# Tuning a minibinder against the AHL15 PPC domain

The target is the PPC domain of Arabidopsis thaliana AT-hook motif nuclear-localized protein 15 (AHL15): PNSLQSHVLEIATGADVAESLNAFARRRGRGVSVLSGSGLVTNVTLRQPAASGGVVSLRGQFEILSMCGAFLPTSGSPAAAAGLTIYLAGAQGQVVGGGVAGPLIASGPVIVIAATFCNATYERLPIEEEQQQEQPLQLE

The starting design is a 67-residue minibinder: QRLSAEEYVELRARLREAHRLGVARVRRKLRDSGDEGTPAGKALLADLDRGHEAYLAFIWERAFGRQ

This is the structural model for those sequences.
Amino acid sequence: PNSLQSHVLEIATGADVAESLNAFARRRGRGVSVLSGSGLVTNVTLRQPAASGGVVSLRGQFEILSMCGAFLPTSGSPAAAAGLTIYLAGAQGQVVGGGVAGPLIASGPVIVIAATFCNATYERLPIEEEQQQEQPLQLE
Amino acid sequence: QRLSAEEYVELRARLREAHRLGVARVRRKLRDSGDEGTPAGKALLADLDRGHEAYLAFIWERAFGRQ
């Protein structure tokens, strides 16, 4: 009954989808899990998923077919290492996909379905200052 | 941020449904372009599945992994 909350997010034309989601996570102080997206994006840059790992820039407008990933609130990094993975259809029906590696600009309204999760359990540790390295990257 | 066990179960279910719908959309586009059965189309669908499994592993780690 607590903490997993669903959101329908509208990202305005011209806004960067990934940056908007990252900002949402930071403002809420919660992890954001992206379940799906719909709408049009333009001039995307993708990291290809194959062994090459290369980055490709694609011009023109693309329809979002699938989008998933996570954004954690702990830093200015877009960073959940899981990142944002997206699959797209081009104007000629071609399908491409991969990790988002650059701006992801909405070229019409983009609707994202997301869930937030938040519930780190806070526990007070012994008074010593051995508060060391449990947070290599963030929360705990 | 950690997920509770209850959050994990709910999120996993939602991710699986979203994946099923995403695969359906991608497969339809590949079929319409004639690429569904080609090596490239199959590789793209496999990559989509691989990403889904990696994301499930990520949320499992958030729920049950050590800090």
């Amino acid at each position: 009954p607590n903490s997993l909350q669903s959101h329908v997010l509208e990202i305005a034309t011209g806004a960067d989808v990934a940056e908007s989601l990252n900002a949402f996570a930071r403002r809420r102080g919660r992890g954001v899990s992206v379940l799906s997206g719909s709408g049009l994006v333009t001039n995307v840059t993708l990291r290809q998923p194959a062994a090459s790992g290369g980055v490709v820039s694609l011009r023109g407008q693309f329809e979002i077919l699938s989008m998933c990933g996570a954004f954690l609130p702990t830093s200015g990094s877009p960073a959940a290492a899981a990142g944002l993975t997206i699959y797209l259809a081009g104007a000629q029906g071609q399908v491409v996909g991969g990790g988002v590696a650059g701006p992801l600009i909405a070229s019409g309204p983009v609707i994202v379905i997301a869930a937030t999760f938040c519930n780190a359990t806070y526990e007070r540790l012994p008074i010593e200052e051995e508060q060391q390295q449990e947070q290599p990257l963030q929360l705990e | 941020q950690r997920l509770s066990a209850e959050e994990y179960v709910e999120l996993r279910a939602r991710l699986r449904e979203a994946h099923r719908l995403g695969v359906a959309r991608v497969r339809r586009k590949l079929r319409d372009s004639g690429d569904e059965g080609t090596p490239a189309g199959k590789a793209l669908l496999a990559d989509l599945d691989r990403g889904h499994e990696a994301y499930l592993a990520f949320i499992w780690e958030r729920a049950f992994g050590r800090q």

The binder lays two helices across the target's β-strands. Its N-terminus rests on target F117, helix 1 runs past target L4, L35 and L65, and helix 2 covers target Y87 and C68 to A70. All structures and binding outcomes here are computed predictions, with nothing measured. Each variant is built on and compared with the baseline, the best design so far.

## 1. E7N and K29W

In helix 1, binder E7 touches target S3, L4 and F117, while K29 forms a salt bridge with target E63 and lies against L65 and A89. Do E7N and K29W make a better binder?

No, a far worse one is predicted. No reliable pose emerges, so contacts cannot tell us which mutation is responsible.

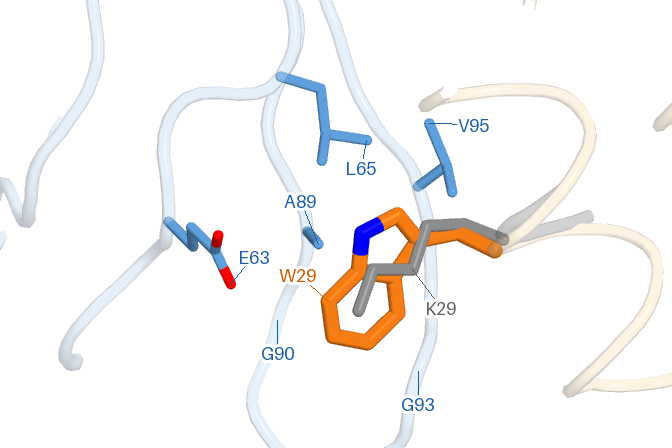
K29W near target E63, L65 and A89, with the old side chain gray, the new one orange and target residues blue. Dashes in these pictures mark polar contacts in a single prediction; the discussion ignores those that don't recur across predictions.

## 2. Q1M and K29Y

Binder Q1 touches target F117, and binder K29 pairs with target E63. Might Q1M and K29Y weaken binding?

No, predicted binding is slightly stronger, and this becomes the baseline. M1 nestles among target R30, G31, L72, P73, F117 and N119. Y29 hydrogen-bonds to target E63, keeps L65 and A89, and reaches G93 and V95. Broader packing at either position could explain the gain.

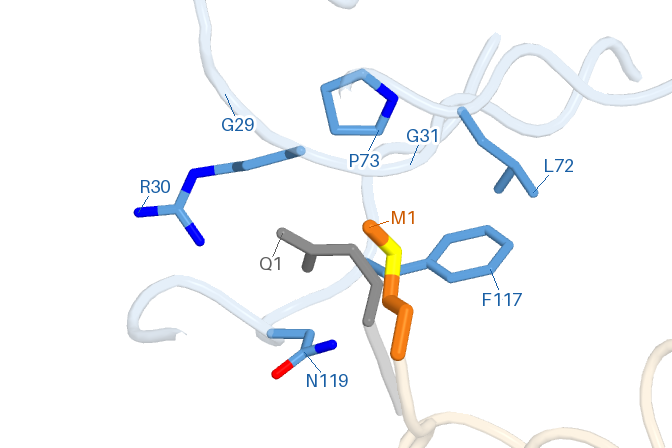
Q1M among target R30, L72, P73 and F117.

## 3. D35R and L48M

Binder D35, in the loop between the helices, has no steady partner. L48, in helix 2, meets target Y87 through packing and a backbone hydrogen bond. Is the D35R/L48M variant worth synthesizing for tighter binding?

Probably not, as it is predicted to bind slightly worse. R35 bonds to the backbone of target G93, but M48 touches target Y87 without the hydrogen bond, and binder Y29 loses its bond to target E63. The losses may just outweigh the gains.

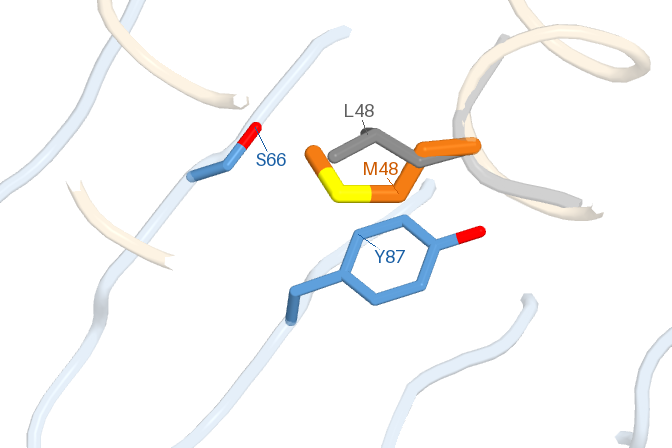
L48M beside target S66 and Y87.

## 4. E10F and L15W

Along helix 1, binder E10 rests on target L4, and binder L15 on target L35. What affinity change should we expect from E10F and L15W?

A large predicted decrease, with no dependable pose. The aromatic rings may be too bulky here, but there are no contacts to confirm it.

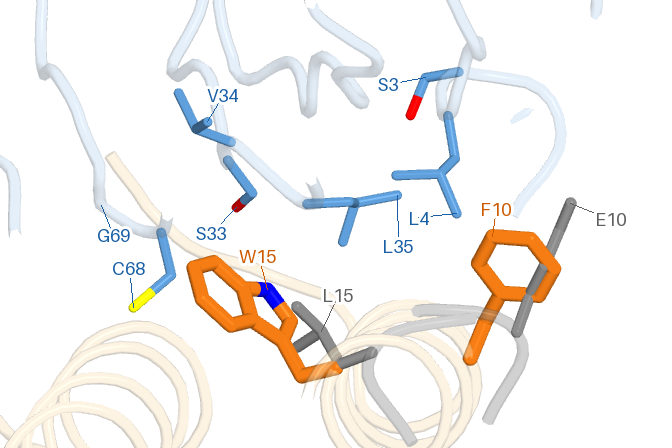
E10F and L15W near target L4, S33 and L35.

## 5. R14V, L15E and L30M

Binder R14 hydrogen-bonds to target S6 and, like binder L15, touches target L35. Farther along helix 1, L30 meets target V95. Will the target be bound less tightly after R14V, L15E and L30M?

Yes, far less tightly in the model. V14 and M30 keep their packing partners, but E15 leaves target L35 and only grazes C68. A charge in this greasy patch is a likely culprit, though L15E is not tested alone.

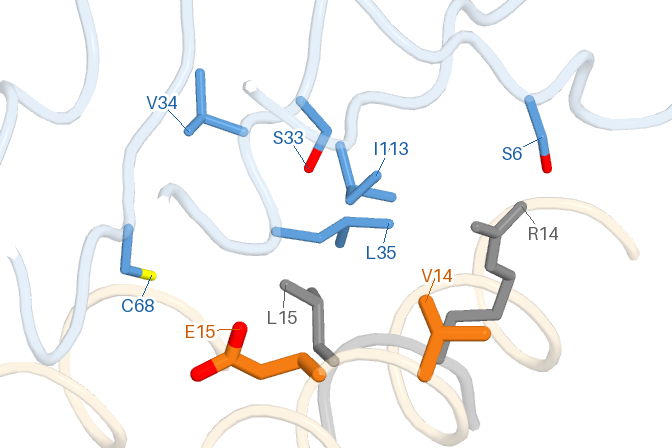
R14V and L15E near target S6, L35 and C68.

## 6. M1I and D47Y

Binder M1 sits in the patch around target L72 and F117, and D47, in helix 2, touches target P49. Will M1I and D47Y let the binder engage more strongly?

No, much less strongly, by prediction. I1 keeps most of methionine's contacts. Y47 gains a backbone hydrogen bond to target Y87 as binder L48 loses its own, and binder Y29 slips off target G93 and V95. The new ring may shift how the helices sit.

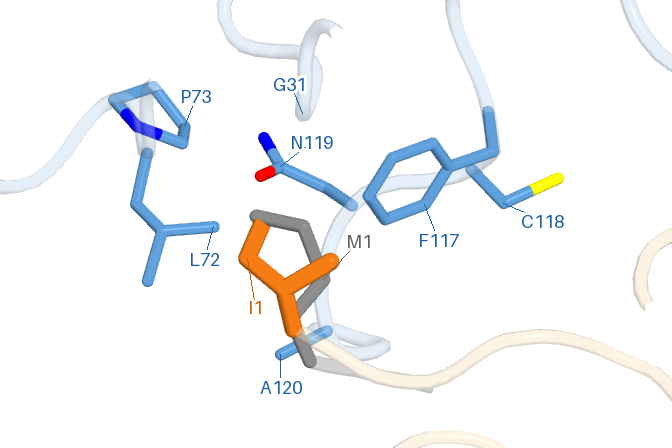
M1I among target L72, P73, F117 and N119.

## 7. M1D, R14L and K42R

Binder M1 packs around target F117, binder R14 bonds to target S6, and K42 in helix 2 makes no lasting contact. Do M1D, R14L and K42R improve the binder?

No, predicted binding is about the same, so the baseline stays. D1 packs less widely but hydrogen-bonds to target T74, perhaps compensating. L14 still touches target L35, and R42 remains unengaged. The bond to target S6 appears dispensable.

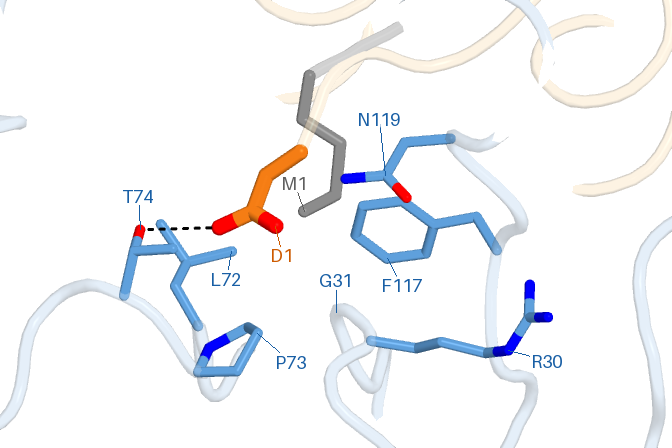
M1D near target L72, P73 and T74.

## 8. R14S and Y29T

Binder R14 contacts target S6 and L35, while Y29 bonds to target E63 and covers L65, A89, G93 and V95. Would R14S and Y29T make a weaker binder?

Not weaker, just roughly equivalent in the prediction, and neither is kept. S14 holds on to target L35, and T29 to target L65 and V95. That packing may suffice, or new hydrogen bonds from binder R2 and E7 to target N119 may offset the losses.

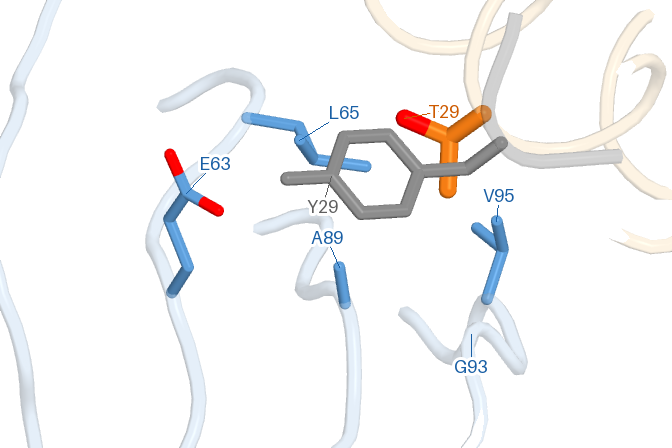
Y29T beside target E63, L65 and V95.

## 9. E10L, A18Q and V26L

Binder E10, A18 and V26, all in helix 1, touch target L4, L35 and L65, respectively. Is a variant with E10L, A18Q and V26L worth making?

No, it is expected to bind far worse, and its placement is uncertain. Larger side chains at 18 and 26 might crowd the strands, or losing E10 might matter. Contacts cannot settle it.

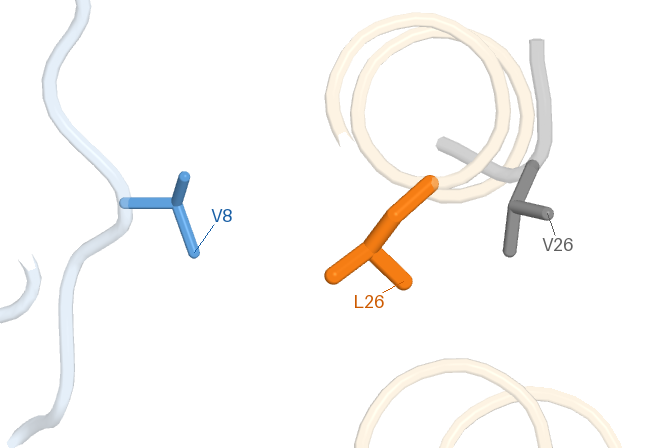
V26L near target V8, with the baseline binder overlaid on the variant's pose.

## 10. E7L and Y55S

Binder E7 touches target L4 and bonds to the C118 backbone. Y55, in helix 2, covers target G69 and A70 and bonds to target S33 and the G69 backbone. How is affinity expected to change with E7L and Y55S?

It falls steeply in the model. L7 moves to target P1 and S3, while S55 merely brushes target C68 and G69. Losing the glutamate's anchor and the tyrosine's bulk could both contribute.

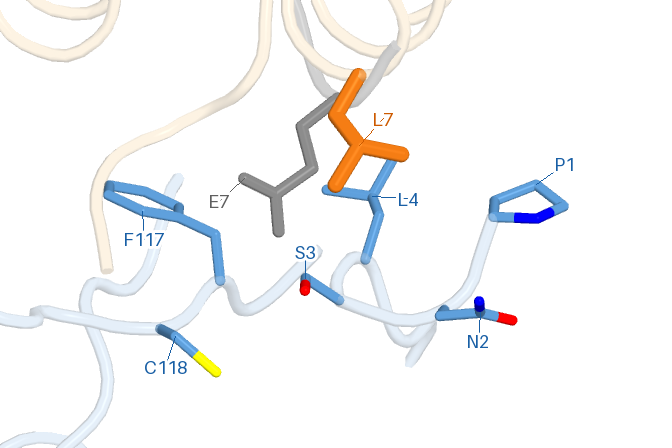
E7L near target P1, S3, L4 and C118.

## 11. D35R, L48M and G51V

Binder L48 lies against target Y87, while binder D35 and helix 2's G51 have no steady partners. Will D35R, L48M and G51V loosen the hold on the target?

No, the predicted hold is tighter, and all three enter the baseline. R35 skims target Q92 to Q94, M48 stays on target Y87, and V51 reaches target T85. Binder D47 also gains a hydrogen bond to target Y87.

Only G51V separates this from variant 3, so it earns the credit in this background. Valine probably fills space that glycine leaves empty, and may also steady the helix.

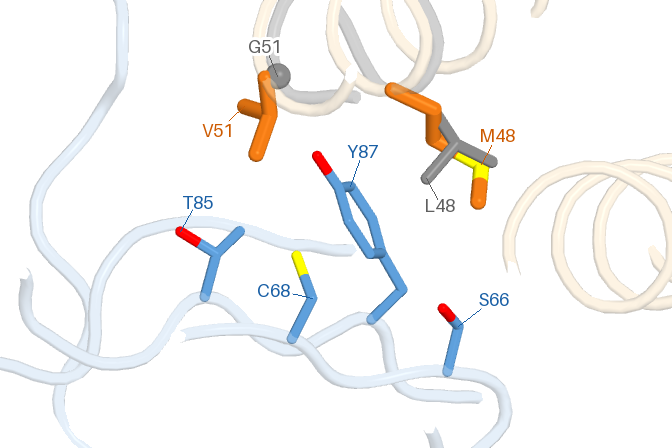
L48M and G51V beside target T85 and Y87.

## 12. L44T and Y55L

In helix 2, binder L44 touches target Y87 and V95, and Y55 bonds to target S33 and G69. Will L44T and Y55L strengthen the engagement?

Yes, slightly, according to the prediction, and both carry forward. T44 keeps the same partners, and L55 packs against target C68 and G69 without hydrogen bonds. Set beside Y55S, this suggests that nonpolar bulk matters more here than a hydroxyl, though neither mutation comes alone.

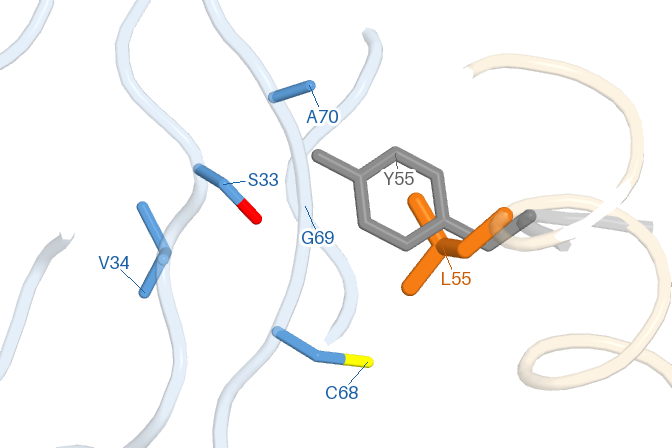
Y55L near target S33, C68, G69 and A70.

## 13. E7I, Y29S and D47G

Binder E7 now forms a salt bridge with target R30 and bonds to the C118 backbone. Y29 covers the patch around target L65 and bonds to the G90 backbone, while D47 contacts target P49 and Y87. Do E7I, Y29S and D47G make a better binder?

No, the modelled binder is worse. I7 retains only target N2 and S3, S29 only target L65, and G47 scarcely reaches target Y87. Each gives up polar bonds and packing, so the cost may be shared.

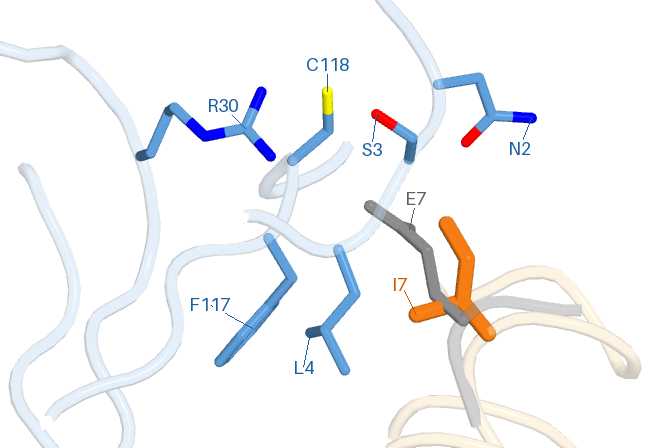
E7I near target N2, S3, R30 and C118.

## 14. L30W and R35Q

Binder L30 touches target V95, while binder R35 bonds to the backbone of target Q92 and lies along G93 and Q94. Could L30W and R35Q weaken binding?

Yes, predicted binding is far weaker. W30 still meets target V95, and Q35 bonds to the backbone of target G93, so local contacts explain little. Binder T44 loses target V95 and binder E7 loses its salt bridge, hinting that tryptophan's bulk displaces the binder.

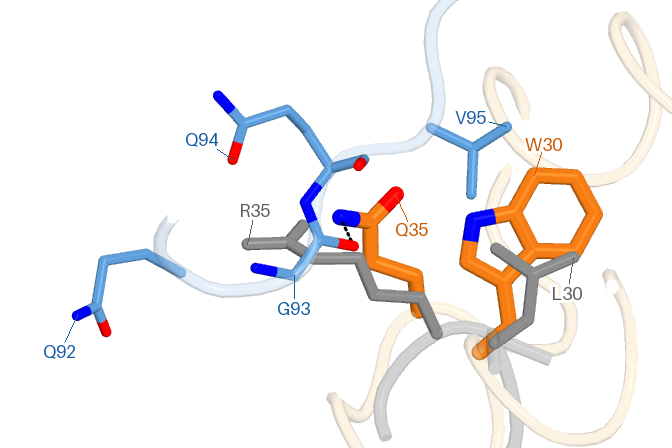
L30W and R35Q beside target Q92, G93, Q94 and V95.

## 15. Y29S and V51L

Binder Y29 spans target L65, A89, G93 and V95, and binder V51 sits on target T85. Is the Y29S/V51L variant worth synthesizing for a tighter grip?

No, it is predicted to bind worse. S29 makes only glancing contact, and L51 swaps target T85 for P49. Both lost ring packing and a poorer fit at 51 are plausible causes.

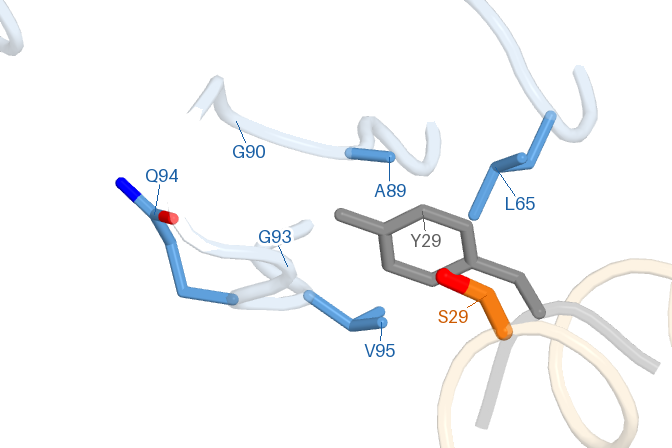
Y29S near target L65, A89, G93 and V95.

## What this target wants

The best design is variant 12, which carries Q1M, K29Y, D35R, L44T, L48M, G51V and Y55L. Its modelled interface is confident, and it is predicted to bind far better than the start.

Its sequence is: MRLSAEEYVELRARLREAHRLGVARVRRYLRDSGREGTPAGKATLADMDRVHEALLAFIWERAFGRQ

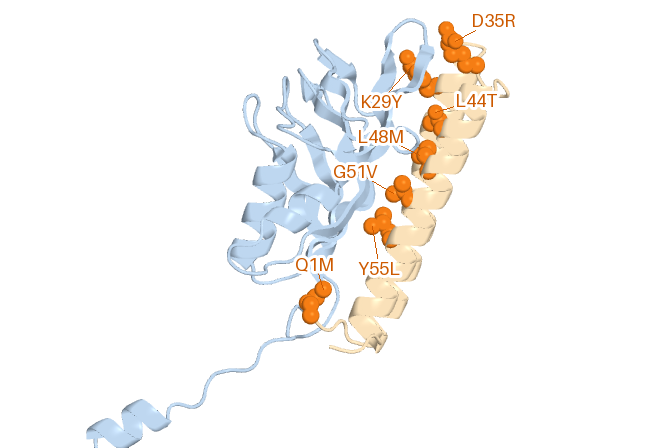
The final complex, with the target pale blue, the binder pale orange and side chains that differ from the start as orange spheres.

The predictions favor modestly sized nonpolar side chains along the target's strands: binder L11 by target L4 and F117, binder L15 and A18 on target L35, binder V26 and L30 around target L65 and V95, and binder L55 over target C68 and G69. The clearest single lesson is to prefer valine over glycine at binder position 51, facing target T85.

Around that core, they favor binder M1 by target F117, binder Y29 by target A89, and polar anchors from binder E7 to target R30 and C118 and from binder D47 to target Y87. Binder position 14 looks tolerant, and D1 and T29 each appear in variants with little predicted change.

They disfavor charge at binder position 15, larger side chains at 15, 18, 26 or 30, serine at 29 or 55, and replacing E7, E10 or D47. Those mutations all come in combinations, so each warning is an inference.